Target: Ferrous iron transporter FeoA-like domain-containing protein (the sequence may be one domain of it): MKLNQAHILQNYRITSVQEQEKIQRRLEALGILEGTKVVVLNRKSNGSTIIKVRGTRWALGNEIAEGIEVEELKG

Starting design, an antibody Fv with each chain numbered sequentially from 1: VH: QVQLVQSGAEVKKPGASVKVSCKASGYTFTGYIMVWVRQAPGQGLEWMGDLYPGTGKTFYSENFKGRVTMTRDTSTSTVYMELSSLRSEDTAVYYCAREDLARFAIDHWGQGTLVTVSS VL: DIQMTQSPSSLSASVGDRVTITCQASQDVKSVLSWYQQKPGKAPKLLIYYASILGDGVPSRFSGSGSGQDYTLTISSLQPEDFATYYCLQGYSDSDTFGQGTKLEIK

The predicted pose of the binder on its target:
Amino acid sequence: MKLNQAHILQNYRITSVQEQEKIQRRLEALGILEGTKVVVLNRKSNGSTIIKVRGTRWALGNEIAEGIEVEELKG
Amino acid sequence: QVQLVQSGAEVKKPGASVKVSCKASGYTFTGYIMVWVRQAPGQGLEWMGDLYPGTGKTFYSENFKGRVTMTRDTSTSTVYMELSSLRSEDTAVYYCAREDLARFAIDHWGQGTLVTVSS
Amino acid sequence: DIQMTQSPSSLSASVGDRVTITCQASQDVKSVLSWYQQKPGKAPKLLIYYASILGDGVPSRFSGSGSGQDYTLTISSLQPEDFATYYCLQGYSDSDTFGQGTKLEIK
């Protein structure tokens, strides 16, 4: 599923990131890359998805979050 | 509190090189992208490239055909932009600017450095 | 590179007018688009990011909209301090691209 559609306060693993090198590089600098554990903390009405990655909170725009595929972590 | 302080104005001859410095303070230097943007007199803004201070990775505008090099010194929180083989059309104000990694937007700008290229 | 075309190149308007400025991208930029205001002799200032999100401390009379290739900056009630040049910037591709700018003059 896409990160911008993921359930709030559930644990996910990132399975893919948008292929453009610049986008991947910027997300990687935030710790957002394949295999990374992520939690969606909130979604704002303005389209931002608030995530937690390695203890840090980030606000991502809707279409950037849409380009990130995730799978639910069962444990 | 975020400050980007650039080196002073420069006058150069065609064919020379210029190196402009940008010292960052008031934030975690490696947590943001540094962008270089120039503006010729009476003209619009032109993106020159980005530097990721944590890794040193760069993305350059093709318009400069390899004439631009961006580097950083993490120990002094300083970014450098060097433009070689200067031409009169390179006369411009050169800005360093900070880009937020998650917002994909420039949220702070340096004061600008005027580079004049004349014979 | 992605081309960014701003319209109009210049306009004149009165205090209190509603003003719209558009940017058209040569391809989909996925709303990775920001708007900047620049006054003479000064560095640009961020207004809008992600096409529609207001920057910190920016007056609410500024708003942005659009998606895909077509984006709009709106000033709902023009103030004397709003005369400036406005630029859009796409940050989606490996090379960023500014629009050519729109000079807004107050009648």

Every structure here is computed, and each verdict on a design comes from predicted interface scores, not from measured affinities.

## Trial 1: VL K30I

The first replacement sits in CDR-L1. In the starting design, our first incumbent, VL Lys30 lies against target Glu63, a positive side chain beside a negative one. K30I puts a branched, uncharged side chain there instead.

This design is expected to reduce affinity greatly, so the incumbent stays. The model finds no reliable placement for Ile30. Isoleucine cannot offer Glu63 a positive charge, which may matter in this setting.

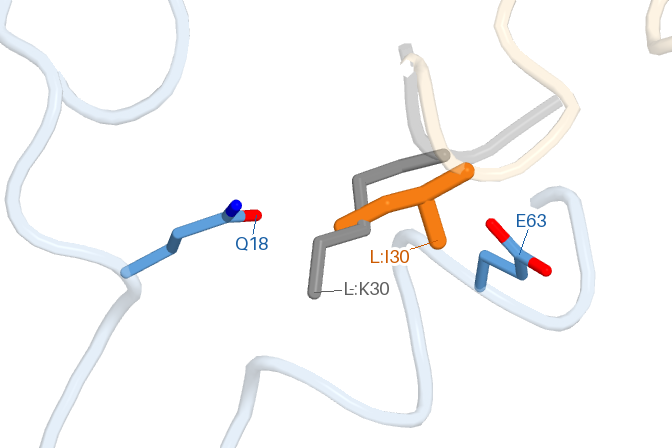
VL K30I laid onto the earlier design's pose, with target Gln18 and Glu63; the old side chain is gray, the new one orange and the target's residues blue. Each close-up shows one of several predicted models, with close polar atoms joined by dashes; the text goes by what most predictions agree on, which may be fewer bonds.

## Trial 2: VL Y92N

We move to CDR-L3. VL Tyr92 hydrogen-bonds to target Gln18 and rests against Gln18, Gln20 and Ile23. Y92N keeps a polar group but gives up the aromatic ring.

The replacement is expected to reduce affinity, clearly though not drastically, and the incumbent holds. Asn92 has no dependable modelled position. A likely reason is size: asparagine is too small to cover the surface that tyrosine covers.

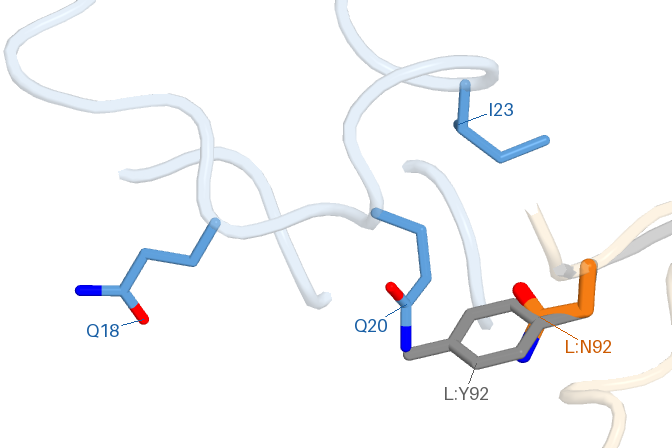
VL Y92N, with target Gln18, Gln20 and Ile23.

## Trial 3: VH L101F + VL Y92W

Two replacements arrive together. VH Leu101, in CDR-H3, packs against target Arg26, Ala29 and Leu30. VL Tyr92 has the contacts we just saw. Both positions receive larger aromatic side chains.

Compared with the incumbent, the pair is expected to reduce affinity, again by a plain margin, and is dropped. Neither new side chain is placed with confidence. Added bulk may be poorly accommodated, but the pair doesn't tell us at which position.

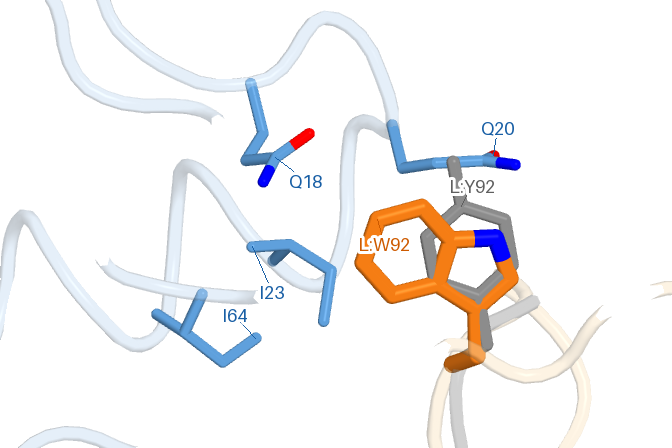
VL Y92W from this design, with target Gln18, Gln20, Ile23 and Ile64.

## Trial 4: VL I53N + VL D96W

This design changes two light-chain loops. VL Ile53, in CDR-L2, packs on target Asn46. VL Asp96, in CDR-L3, forms a salt bridge with target Lys22. I53N brings in a polar side chain; D96W trades a charge for a large aromatic surface.

Here the pair is expected to enhance affinity, and both replacements carry forward in a new incumbent. Asn53 keeps only slight contact with Asn46, while Trp96 lies across Lys22 and Arg26. Elsewhere, VL Tyr50 gains hydrogen bonds to Glu63, and VH Tyr52 no longer packs on Arg26. Tryptophan's broad face can suit the long side chains of lysine and arginine, which may explain the gain, though the two edits are not separated.

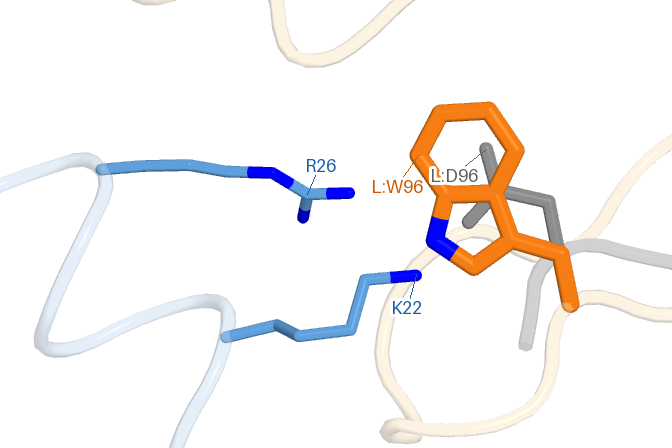
VL D96W from this design, with target Lys22 and Arg26.

## Trial 5: VL K30I

K30I returns, now on the new incumbent. VL Lys30 has only a marginal contact with target Glu63 in this setting, so there is less to lose on paper.

Even so, the design is expected to reduce affinity by a large margin, and Lys30 stays. Ile30 again lacks a trustworthy pose. So slight a starting contact doesn't account for so large a drop.

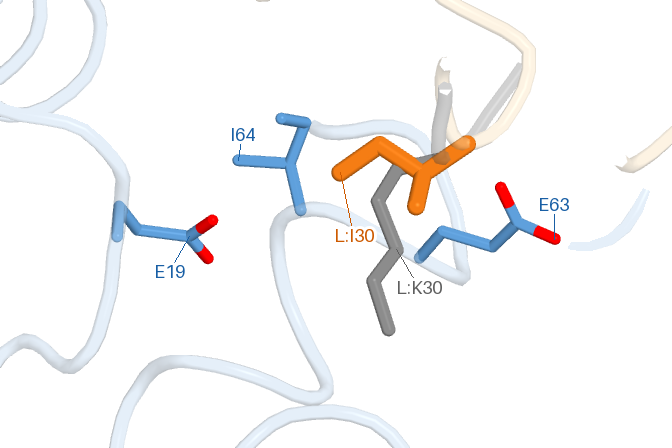
VL K30I on the design carrying I53N and D96W, with target Glu19, Glu63 and Ile64.

## Trial 6: VH D50E

VH Asp50, in CDR-H2, forms a salt bridge with target Lys22. D50E keeps the negative charge and lengthens the side chain by one carbon.

The prediction is severe: this replacement is expected to reduce affinity greatly, and the incumbent is unchanged. No confident position emerges for Glu50. Since the charge is the same, the extra length is the likely problem.

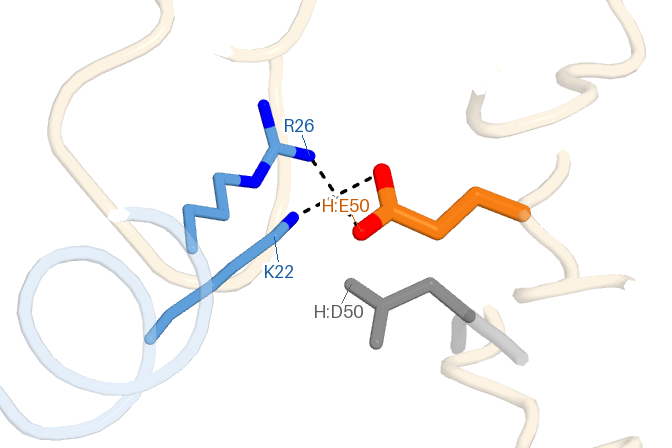
VH D50E, with target Lys22 and Arg26.

## Trial 7: VH D100N + VH L101P + VL K30I

Three replacements come at once. VH Asp100 makes no steady contact with the target. Its neighbor Leu101 packs on target Arg26 and Leu30. VL Lys30 still only grazes Glu63. The new residues are a neutral asparagine, a rigid proline and the isoleucine we have met twice.

Together they are expected to enhance affinity, and all three join the incumbent. Pro101 packs on Arg26, Ala29 and Leu30; VH Ala102 now reaches Leu30; and Ile30 settles against Glu63. Some hydrogen bonds go, including two from VL Tyr50 to the backbone of Glu63 and Ile64. Proline's rigidity may help hold CDR-H3 against this patch, but the credit belongs to the trio. K30I fared badly alone, so its value seems to depend on its companions.

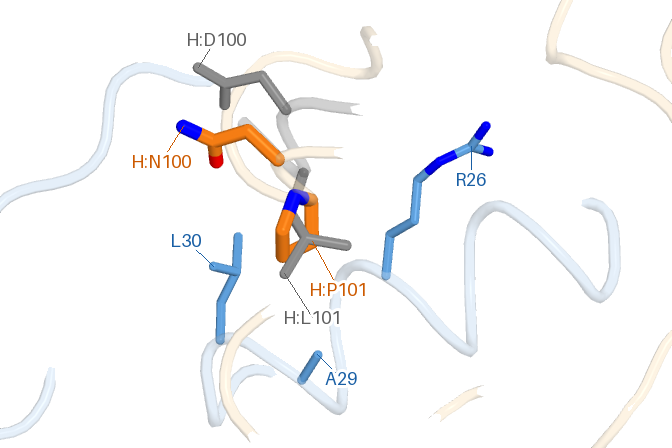
VH L101P and D100N from this design, with target Arg26, Ala29 and Leu30.

## Trial 8: VH D50E

D50E now appears on the updated incumbent. VH Asp50 still holds its salt bridge with target Lys22, and glutamate would again offer the same charge on a longer arm.

Affinity is once more expected to be reduced greatly, so Asp50 remains. Glu50 has no secure modelled pose here either. The changed surroundings don't rescue it, which fits the idea that a short acid is needed.

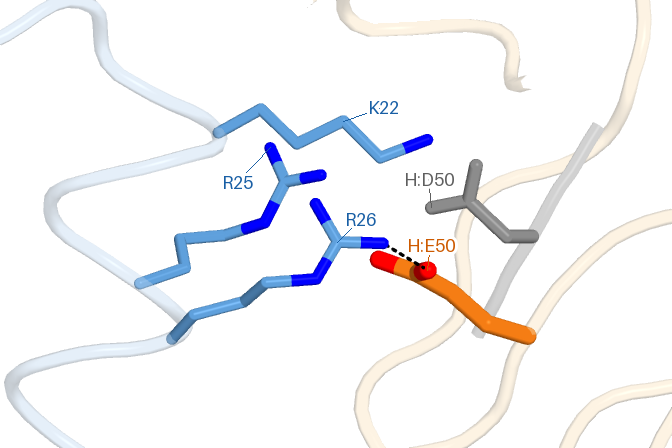
VH D50E on the design carrying the CDR-H3 replacements, with target Lys22, Arg25 and Arg26.

## Trial 9: VH Y52L

Also in CDR-H2, VH Tyr52 packs its aromatic ring on target Arg25. Y52L leaves a hydrophobic side chain, but without the ring or the hydroxyl.

This design is expected to reduce affinity by a wide margin and is set aside. Leu52 does still pack on Arg25. Around it, VH Ile33 gains packing on Arg26, and VH Lys57 exchanges its salt bridge with Glu21 for one with Glu28. Because contact with Arg25 survives, the loss may lie in its quality: an aromatic ring stacks on arginine better than leucine does.

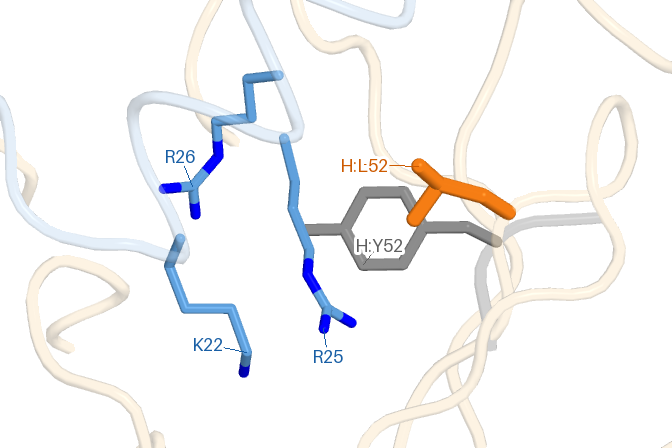
VH Y52L, with target Lys22, Arg25 and Arg26.

## Trial 10: VH A102K + VL D94W

VH Ala102, in CDR-H3, packs on target Leu30 and Trp58. VL Asp94, in CDR-L3, hydrogen-bonds through its own backbone to Lys22, while its acidic side chain sits near Glu21, a like charge. The replacements place a long, charged lysine at 102 and a bulky tryptophan at 94.

The pair is expected to reduce affinity greatly, and neither edit is kept. Neither side chain finds a confident position. A charged lysine is a poor match for Leu30 and Trp58, though D94W may share the blame.

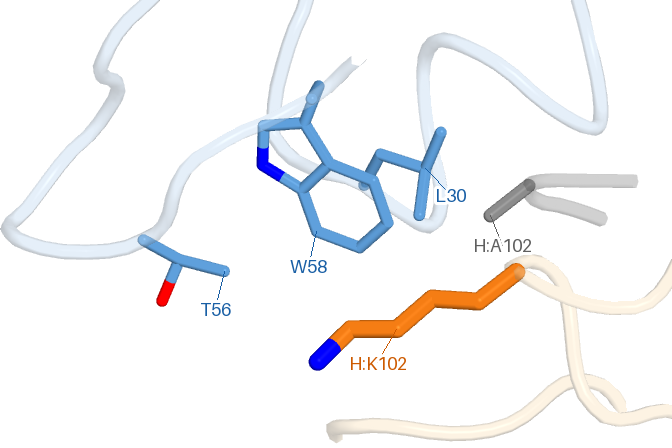
VH A102K from this design, with target Leu30, Thr56 and Trp58.

## Trial 11: VH T58K

VH Thr58 lies in CDR-H2, beside Lys57, and has no steady contact with the target. T58K adds length and a positive charge.

The replacement is expected to enhance affinity, and Lys58 enters the incumbent. This time a single edit accounts for the gain. Yet Lys58 makes no steady contact either, so the modelled contacts don't explain it.

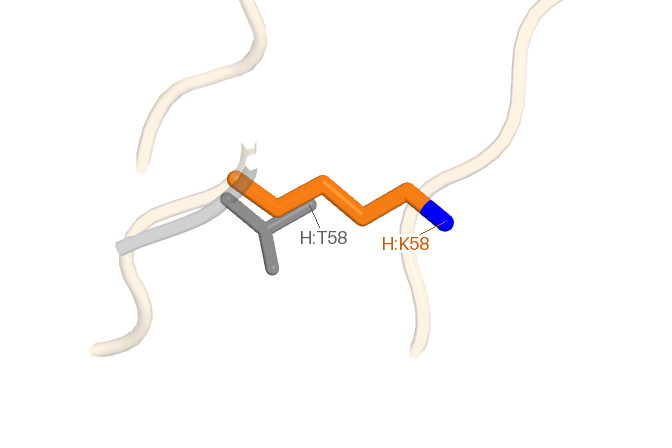
VH T58K, with no target residue close enough to be drawn.

## Trial 12: VH F104R + VL Y50F

VH Phe104, in CDR-H3, packs on target Ile23, Arg26 and Ile64. VL Tyr50, in CDR-L2, packs on Gly61 and Ile64 and hydrogen-bonds to Glu63 and to the backbone of Glu63 and Ile64. F104R introduces a positive charge; Y50F removes only a hydroxyl.

Jointly they are expected to reduce affinity by a large margin, leaving the incumbent in place. Both new side chains lack a dependable pose. Arginine would bring its charge close to Arg26, and phenylalanine cannot make tyrosine's hydroxyl hydrogen bonds; either could contribute.

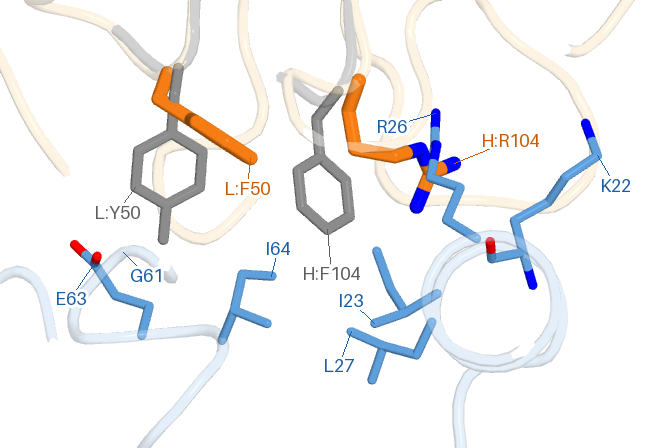
VH F104R and VL Y50F laid onto the earlier design's pose, with target Lys22, Ile23, Arg26, Leu27, Gly61, Glu63 and Ile64.

## Trial 13: VH E99K

VH Glu99, in CDR-H3, forms a salt bridge with target Arg26. E99K reverses the charge.

The design is expected to reduce affinity greatly, and Glu99 stays. Lys99 has no confident placement. The simplest reading is electrostatic: an attraction to Arg26 becomes a repulsion.

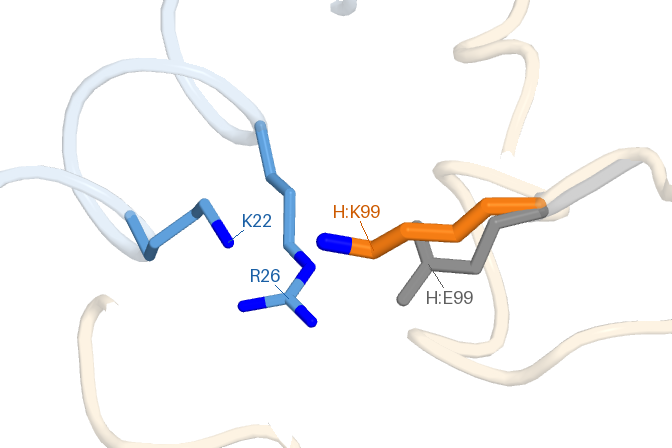
VH E99K laid onto the earlier design's pose, with target Lys22 and Arg26.

## Trial 14: VH D50Q + VL Y92L

Two familiar positions change together. VH Asp50 holds its salt bridge with target Lys22. VL Tyr92 now packs on Gln20 and Ile23, with a hydrogen bond from its own backbone to Gln20. D50Q removes the charge, and Y92L removes the ring.

Again, affinity is expected to be greatly reduced, and the incumbent stands. Neither residue is confidently placed. Glutamine cannot form the salt bridge with Lys22, a probable part of the loss, but the share due to Y92L is unknown.

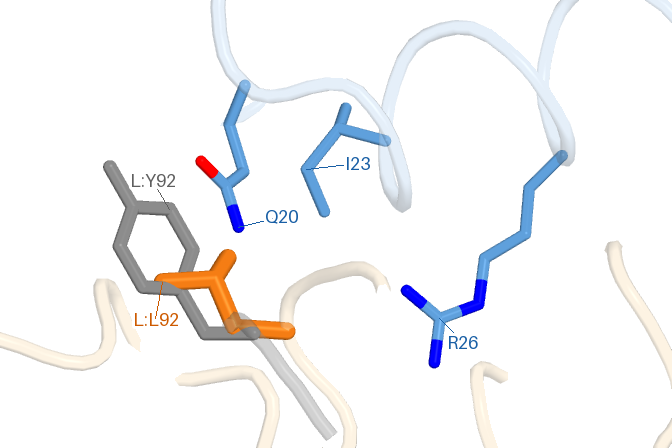
VL Y92L from this design, laid onto the earlier design's pose, with target Gln20, Ile23 and Arg26.

## Trial 15: VL S93E + VL D94L

These neighbors sit in CDR-L3. VL Ser93 lightly touches target Gln20 and Lys22. VL Asp94 hydrogen-bonds to Gln20, and through its backbone to Lys22, despite lying near Glu21. S93E adds an acid; D94L takes one away.

The pair is expected to reduce affinity greatly and is not adopted. Both replacements are left without a reliable pose. Leucine cannot replace the aspartate side chain's hydrogen bond to Gln20, one possible cause among others.

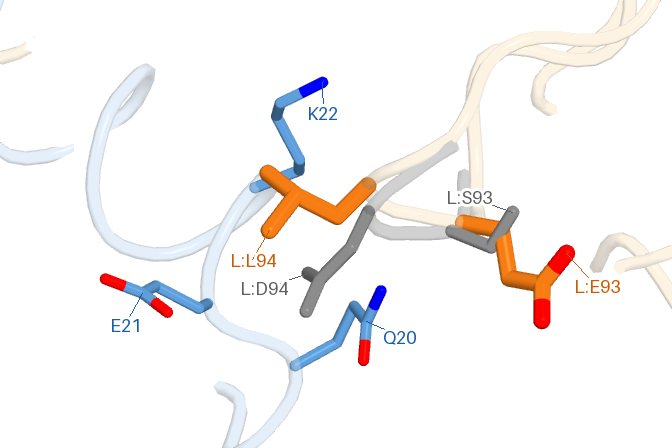
VL D94L and S93E laid onto the earlier design's pose, with target Gln20, Glu21 and Lys22.

## Where the incumbent ends up

The overall best is the design that took up T58K. It carries VH T58K, D100N and L101P with VL K30I, I53N and D96W, and is expected to enhance affinity greatly over the starting design.

Final design: VH: QVQLVQSGAEVKKPGASVKVSCKASGYTFTGYIMVWVRQAPGQGLEWMGDLYPGTGKKFYSENFKGRVTMTRDTSTSTVYMELSSLRSEDTAVYYCARENPARFAIDHWGQGTLVTVSS VL: DIQMTQSPSSLSASVGDRVTITCQASQDVISVLSWYQQKPGKAPKLLIYYASNLGDGVPSRFSGSGSGQDYTLTISSLQPEDFATYYCLQGYSDSWTFGQGTKLEIK

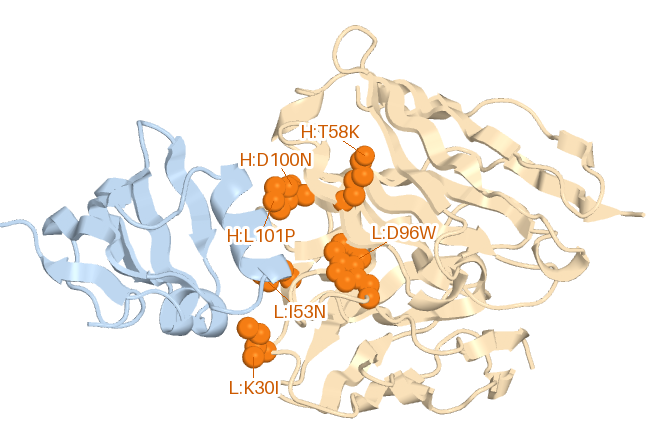
The whole final complex, target pale blue and binder pale orange, with the side chains that differ from the start as orange spheres.

## What this target wants from a binder

The predictions favor acids facing the target's basic helix: a short aspartate at VH 50 for Lys22, and a glutamate at VH 99 for Arg26. Lengthening the first or reversing the second is best avoided.

They also favor aromatic surface over the long basic side chains. Tyrosine at VH 52 suits Arg25 better than leucine does, and tryptophan at VL 96 covers Lys22 and Arg26, though it arrived with I53N. At VL 92, tyrosine outranks asparagine; tryptophan and leucine also failed there, but only in pairs.

In CDR-H3, the favored side chains at VH 101, 102 and 104 are compact or hydrophobic: proline, alanine and phenylalanine, against Arg26, Ala29, Leu30, Trp58, Ile23 and Ile64. Charge at 102 or 104 looks risky, although both tests included a second edit. The same doubt covers keeping tyrosine at VL 50 and aspartate at VL 94.

Two lessons call for caution. Isoleucine at VL 30 is favored only alongside the CDR-H3 changes, so context matters. And lysine at VH 58 helps without a visible contact, so the modelled interface doesn't explain every gain.